The starting design is a 74-residue helical minibinder that rests mainly on its third helix against a zinc uptake regulation protein from Cardiobacteriaceae. Every structure and binding outcome described here is a computational prediction, not a measurement.

The target: MNDSEIQAVLRAAEVHCQQKKAKLTPSRRLILSLVLQHKEDVIKAYDILDDLRKIKKTAAPPTVYRALDFLVSVGILHRADALNGYIFCQHFHQNHVSIIVNCTSCGRIEEILAENIREQLVNFCTKNGFALETAAPVVFSGICRHCQS

The starting binder: GDDELYDWFDDLAREYDPDFDPAEYARMRRAAQRGDPMAKQRYRDILQDLKERGKLTSEDDPDMYRRLLRLLRQ

Modelled complex:
């Protein structure tokens, strides 16, 4: 993602937060910019901390965790417990439901828009006596199109 | 018990984290006790940072540090 694309996402994120009656403070905006510059698909908090420390040498882990938790709470990031990290939601401004797929061959992460599938998973789990947490994405492992060939 | 290790950690965190919020740290403890890998990783990250900043200065701190790290691996 180039600098122009990052700035466009940051502007959209600010509008999105305002619509949710939240504020993308300068600190939260800075951490989101580091997330958008992150080259790996799964974002680890300590990698963001390392990058932040290049700008603010005394930055501590709780500062990063609070900002990441905020970004999850407004839907800009997904918390992916199975991958022990976070995933940027490319369609955060559209209020959609996603499935996360992880390629076990190349490590690529893709977000698939899955409008009805999450509801069906919730219903099946409820029928079997299990209430799914609705804030977390559903993560599947597989082989991407590129690695299938 | 295990609460002794988390109480020790919270005492350190109160001095370390200028925005310390007891409710936030209580939620993190409960998540770690439930086995949440990300909560456990947050504990490990903060413990490592405390060590690197030289904040483990009490006579008992090395033992408590090792015991909490062991607990988080379970």
């Amino acid at each position: 993602m180039n600098d122009s694309e990052i700035q466009a996402v940051l502007r959209a994120a600010e509008v999105h937060c305002q619509q949710k009656k939240a504020k993308l403070t300068p600190s939260r905006r800075l951490i989101l910019s580091l997330v958008l510059q992150h080259k790996e698909d799964v974002i680890k908090a300590y990698d963001i901390l390392d990058d932040l420390r290049k700008i603010k040498k005394t930055a501590a882990p709780p500062t990063v965790y609070r900002a990441l938790d905020f970004l999850v709470s407004v839907g800009i990031l997904h918390r992916a417990d199975a991958l022990n990290g976070y995933i940027f939601c490319q369609h955060f401004h559209q209020n959609h439901v996603s499935i996360i797929v992880n390629c076990t061959s190349c490590g690529r992460i893709e977000e698939i828009l899955a409008e009805n599938i999450r509801e069906q998973l919730v219903n099946f789990c409820t029928k079997n006596g299990f209430a799914l947490e609705t804030a977390a994405p559903v993560v599947f492992s597989g082989i991407c199109r590129h690695c299938q060939s | 018990g295990d609460d002794e290790l988390y109480d020790w950690f919270d005492d350190l965190a109160r001095e370390y984290d200028p925005d310390f919020d007891p409710a936030e740290y209580a939620r993190m403890r409960r998540a770690a006790q439930r086995g949440d890998p990300m909560a456990k990783q947050r504990y490990r990250d903060i413990l490592q940072d405390l060590k690197e900043r030289g904040k483990l200065t009490s006579e008992d701190d090395p033992d408590m540090y090792r015991r909490l790290l062991r607990l988080l691996r379970q």

The binder's third helix runs from the target's strands around Arg79 and Tyr86, past Tyr65, to Pro61 and Pro62. Acidic residues earlier in the binder gather around the target's Arg66.

True or false: Y16R+D17S+D19Y+E24R would favor binding? The binder's Tyr16 and Asp17 touch the target's Pro62, while Asp17, Asp19 and Glu24 engage its Arg66. False; predicted binding is far worse, with no reliable pose. Removing three acids and adding two arginines near Arg66 plausibly turns attraction into repulsion.

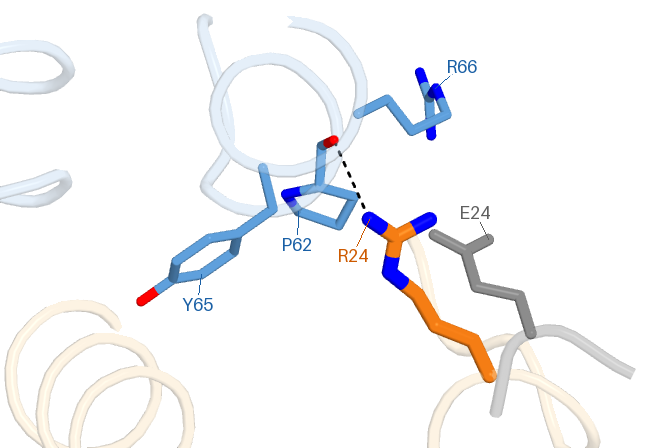
E24R beside the target's Pro62, Tyr65 and Arg66, with the old side chain gray, the new one orange and target residues blue. Dashes in these pictures mark polar contacts in a single prediction; the text counts only contacts that most of the models share.

Y16F+D19K+Y25R+R42E: keep or toss? The binder's Tyr16 meets the target's Pro62, Asp19 hydrogen-bonds to Arg66 through its backbone, and Tyr25 grazes both. Binder Arg42 lies against the target's Tyr65, pairs with Asp69 and hydrogen-bonds to Tyr86. Toss; modelled binding drops sharply, and the binder's placement becomes uncertain. The new charges probably face like charges at both Arg66 and Asp69.

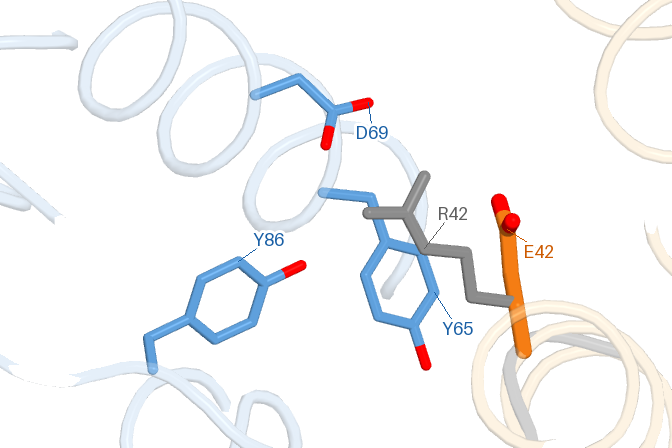
R42E, laid onto the earlier pose, with the target's Tyr65, Asp69 and Tyr86.

Would D19W+R42N+D45F+D49F compromise the binder's hold? Besides Asp19 and Arg42, this replaces binder Asp45, hydrogen-bonded to the target's Tyr65, and Asp49, which touches Pro61 and pairs with the target's Arg53. Yes, the expected hold is much weaker, and no convincing complex forms. Several polar links go at once, so no single replacement can be blamed.

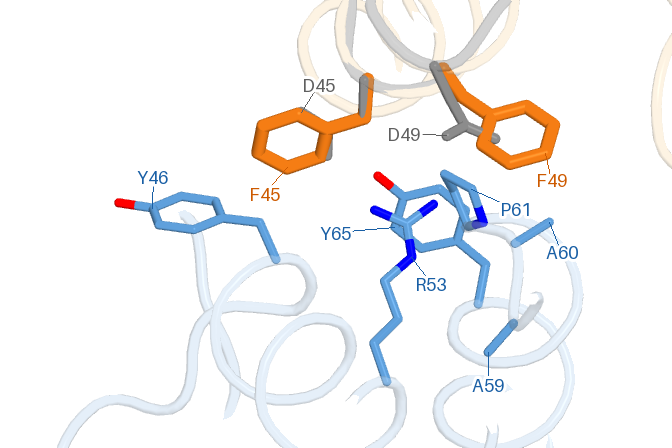
D45F+D49F, laid onto the earlier pose, near the target's Tyr46, Arg53, Pro61 and Tyr65.

Is it true that M38T would favor binding? The binder's Met38 nestles among the target's Arg79, Asp81, Asn84, Gly85 and Tyr86. No; it is predicted to disfavor binding. Thr38 makes only a hydrogen bond to Asp81, and binder Asp36 loses its salt bridge to Arg79. Threonine seems too short to cover the surface that methionine does.

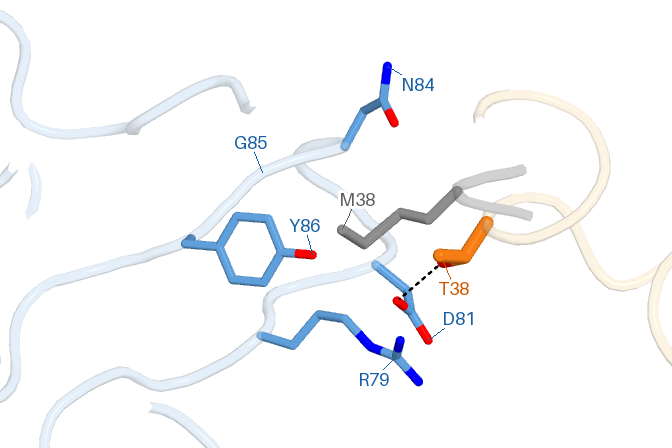
M38T among the target's Arg79, Asp81, Asn84, Gly85 and Tyr86.

Keep or toss Y16V+E24D+D36Q+R53H? Binder Tyr16 touches the target's Pro62, and Glu24 and Asp36 pair with Arg66 and Arg79. The binder's Arg53 hydrogen-bonds to the backbone of target Thr58 and Ala59, close to the target's own Arg53. Toss; computed binding is far poorer, without a dependable pose. Shortening one acid and neutralizing another may undo both salt bridges.

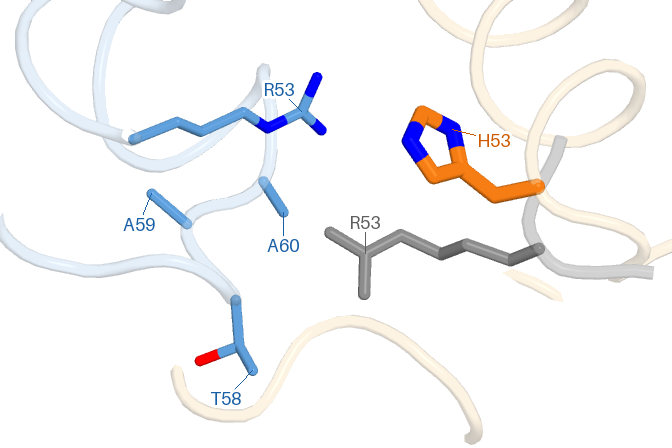
R53H near the target's Arg53, Thr58, Ala59 and Ala60.

Is Y16R+F20Y+Y25E+R42N likely to loosen the hold? The binder's Tyr16 rests on the target's Pro62, Phe20 and Tyr25 brush Arg66, and Arg42 bridges to Asp69. Yes, severely, in a prediction that settles on no clear arrangement. Asparagine lacks arginine's charge and reach, though the other replacements may also matter.

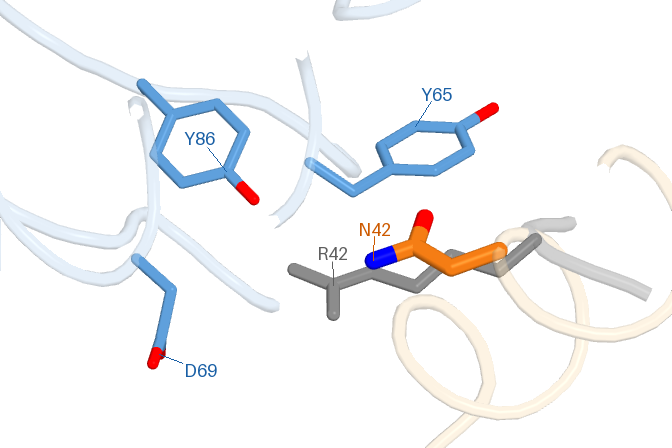
R42N with the target's Tyr65, Asp69 and Tyr86.

True or false: R53K would favor binding? The binder's Arg53 reaches the backbone of target Thr58 and Ala59, with the target's Arg53 nearby. True; predicted binding improves, and this becomes the best design so far. Lys53 keeps the Thr58 hydrogen bond and the like-charged neighbor but loses Ala59, while binder Arg42 lets go of target Tyr86. These contacts do not explain the gain.

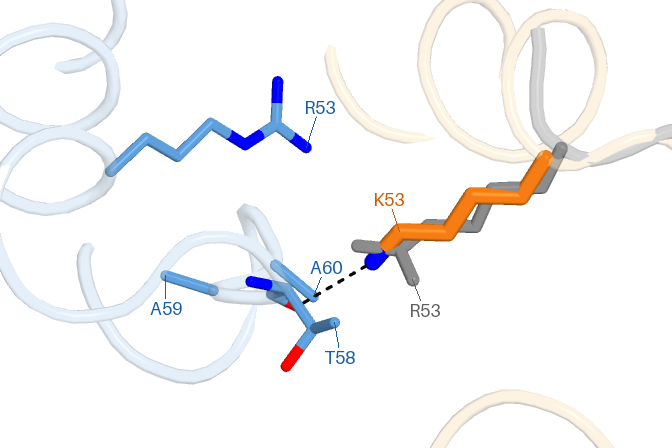
R53K near the target's Arg53, Thr58, Ala59 and Ala60.

With Lys53 in place, is D17A+F20L+M38W+I46K one to keep or toss? Binder Asp17 pairs with the target's Arg66, Phe20 skims it, Met38 covers the strands and Ile46 touches Pro62. Toss; modelled binding is far worse, with no trustworthy pose. A salt bridge is removed, tryptophan may crowd the strands, and lysine puts charge against a nonpolar ring.

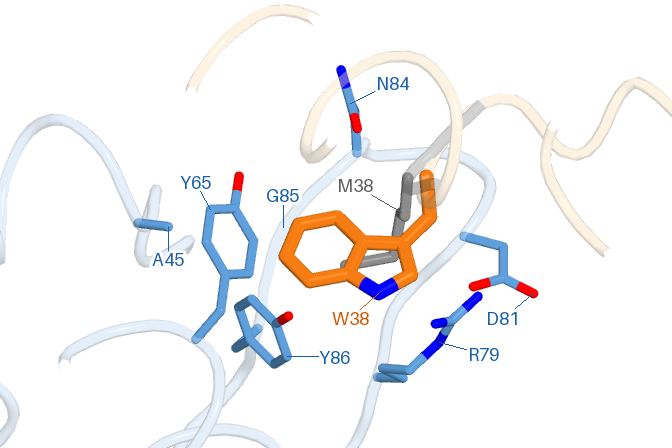
M38W, laid onto the earlier pose, among the target's Arg79, Asp81, Asn84, Gly85 and Tyr86.

Would D2G+I46Y+D49F+D60E compromise the hold? Binder Ile46 touches the target's Pro62, and Asp49 meets Pro61 and the target's Arg53. Binder Asp2 and Asp60 make no lasting contact. Unlikely; the hold is predicted to tighten, making this the best design so far.

The binder's new Tyr46 spreads over the target's Pro61, Pro62 and Tyr65. Phe49 gives up the salt bridge but lies against the target's Ala60, Pro61 and Tyr46, hydrogen-bonding to that tyrosine through its backbone. Binder Asp45 and Gln48 now reach the target's Tyr46 too, and Pro37 meets Asp81, although Lys53 loses its Thr58 bond. Aromatic rings pack well against proline and tyrosine, which probably explains the gain, but neither ring is tested alone.

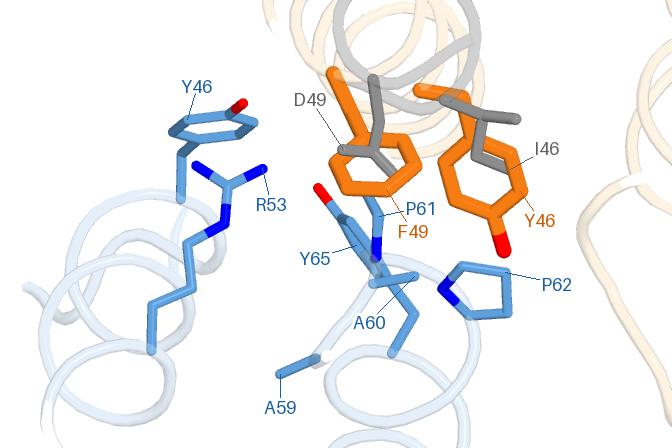
D49F+I46Y with the target's Tyr46, Ala60, Pro61, Pro62 and Tyr65.

True or false: against this new best, Y46M+F49D+K51Y+P62L would favor binding? The binder's Tyr46 and Phe49 cover the target's proline patch, while binder Lys51 and Pro62 have no regular partner. False; computed binding falls steeply. Met46 touches both target prolines but misses Tyr65. Asp49 regains the salt bridge to target Arg53 but loses the target's Tyr46 and Ala60. Broad ring packing appears to be worth more here than that charge pair.

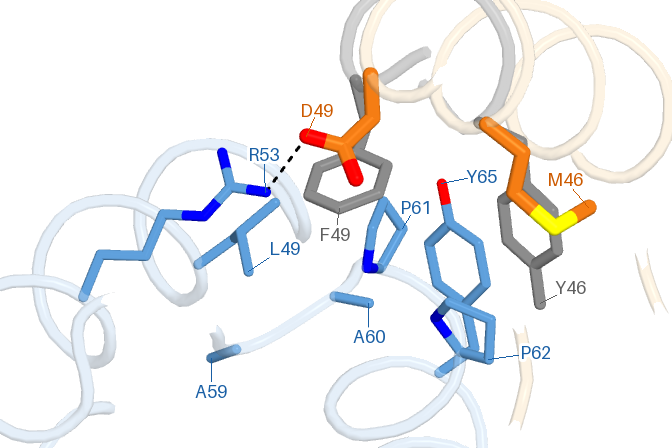
F49D+Y46M with the target's Arg53, Ala60, Pro61, Pro62 and Tyr65.

Q48N: keep or toss? The binder's Gln48 leans on the target's Tyr46. Toss; predicted binding worsens. Asn48, one carbon shorter, makes no stable contact, and binder Phe49 also loses its packing and hydrogen bond with that tyrosine. Side-chain length seems to support this whole corner of the interface.

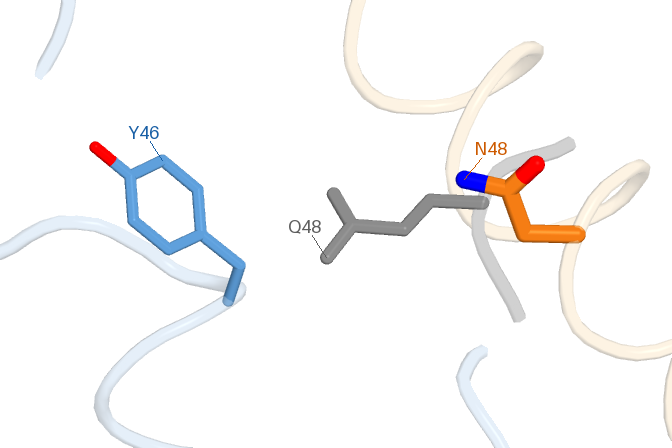
Q48N beside the target's Tyr46.

Would Y16L+R42N+F49G+E52I weaken the hold? Binder Tyr16 touches the target's Pro62, Arg42 pairs with Asp69, and Phe49 and Glu52 contact the target's Tyr46, with Glu52 also bridging to its Arg53. Yes, the expected hold is far weaker, and the pose is unresolved. Two salt bridges and a ring are removed, and glycine may also destabilize the helix.

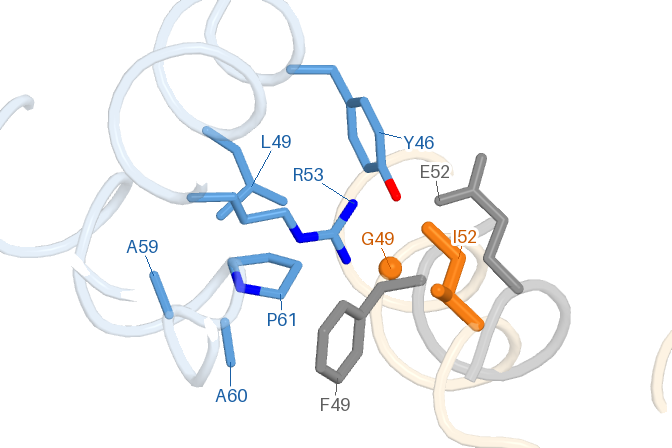
F49G+E52I, laid onto the earlier pose, near the target's Tyr46, Arg53, Ala60 and Pro61.

Is it true that D17W+D19Y+M38N+Y46Q would favor binding? The binder's Asp17 and Asp19 engage the target's Arg66, Met38 sits on the strands, and binder Tyr46 covers the prolines. No; it strongly disfavors binding in the model, leaving no credible pose. The likely trouble is losing acids beside an arginine while putting polar amides at two packing sites.

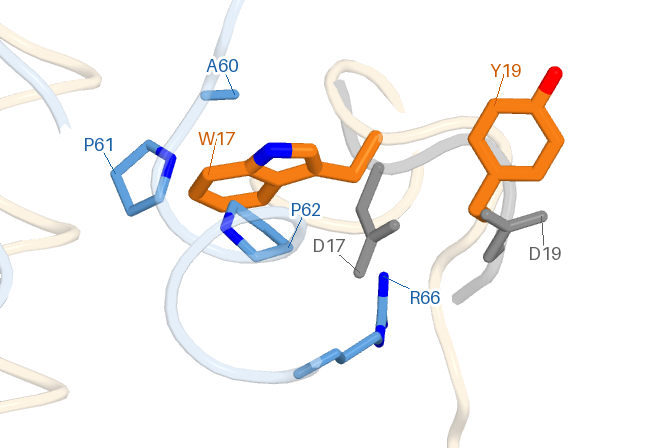
D19Y+D17W, laid onto the earlier pose, near the target's Pro61, Pro62 and Arg66.

Keep or toss E24Q+P37R+Y46S+F49V? Binder Glu24 pairs with the target's Arg66, Pro37 touches Asp81, and the binder's Tyr46 and Phe49 share target Pro61. Toss; predicted binding is much worse, and the docking is uncertain. Serine and valine probably leave the proline patch underfilled, while glutamine cannot form a salt bridge.

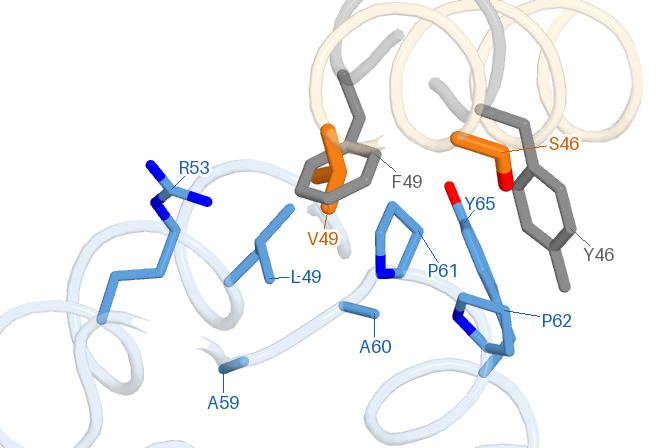
F49V+Y46S with the target's Ala60, Pro61, Pro62 and Tyr65.

Would D45E compromise the hold? The binder's Asp45 touches the target's Tyr46 and Tyr65, hydrogen-bonding to the latter. Yes, the modelled hold weakens. Glu45 keeps those contacts and adds Pro61, but binder Tyr16 and Asp17 leave the target's Pro62, and Asp19 loses its bond to Arg66. The longer side chain may nudge the binder out of position.

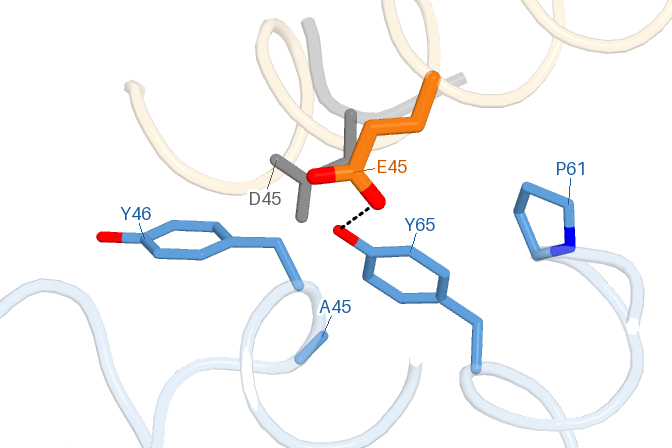
D45E with the target's Tyr46, Pro61 and Tyr65.

True or false: D19I+P37A+R42Q+F49L would favor binding? Binder Asp19 meets the target's Arg66, Pro37 meets Asp81, Arg42 pairs with Asp69, and Phe49 lies on the target's Tyr46, Ala60 and Pro61. False; computed binding is far worse, with no well-defined complex. Losing both the Asp69 salt bridge and an aromatic face is a plausible cause.

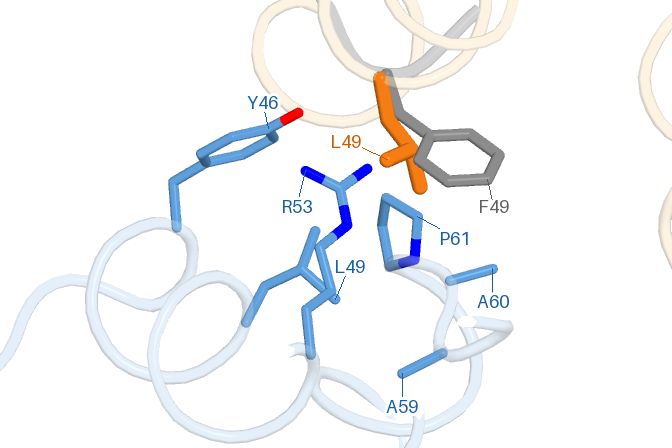
F49L, laid onto the earlier pose, near the target's Tyr46, Ala60 and Pro61.

Q48K: keep or toss? The binder's Gln48 rests against the target's Tyr46. Either; predicted binding is about the same, so Gln48 stays. Lys48 still reaches the tyrosine, and losing binder Pro37's contact with target Asp81 has little apparent cost. Since lysine works about as well as glutamine and asparagine falls short, reach seems to matter more than the end group.

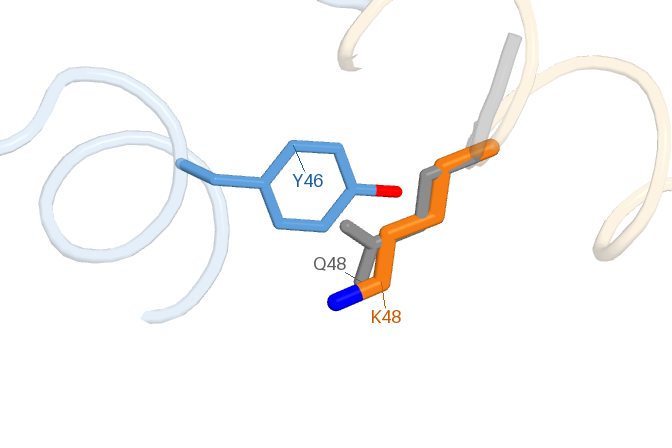
Q48K beside the target's Tyr46.

The best design overall carries D2G+I46Y+D49F+R53K+D60E. It has a confidently modelled interface and is predicted to bind far better than the start.

Its sequence: GGDELYDWFDDLAREYDPDFDPAEYARMRRAAQRGDPMAKQRYRDYLQFLKEKGKLTSEEDPDMYRRLLRLLRQ

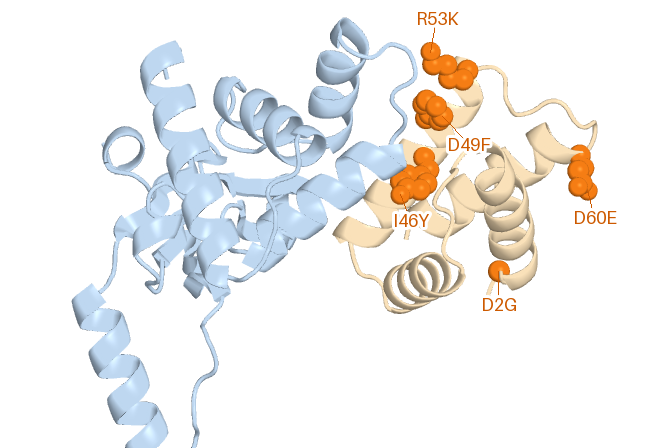
The final complex, with the target pale blue, the binder pale orange and side chains that differ from the start as orange spheres.

The predictions favor a binder whose third helix lays aromatic rings, at positions 46 and 49, over the target's Pro61, Pro62, Tyr46 and Tyr65. Along the same helix, they prefer methionine to threonine at 38, aspartate to glutamate at 45, lysine to arginine at 53, and a long side chain such as glutamine or lysine at 48.

Around this core, the favored design matches the target's charges: binder Asp17 and Glu24 face Arg66, Asp36 faces Arg79, Arg42 faces Asp69, and Glu52 faces the target's Arg53. Evidence for these pairs, as for the rings, comes from grouped replacements, so their individual worth is uncertain. The predictions argue against shrinking the packing residues, placing positive charge near the target's Arg66, and stripping away several polar partners at once.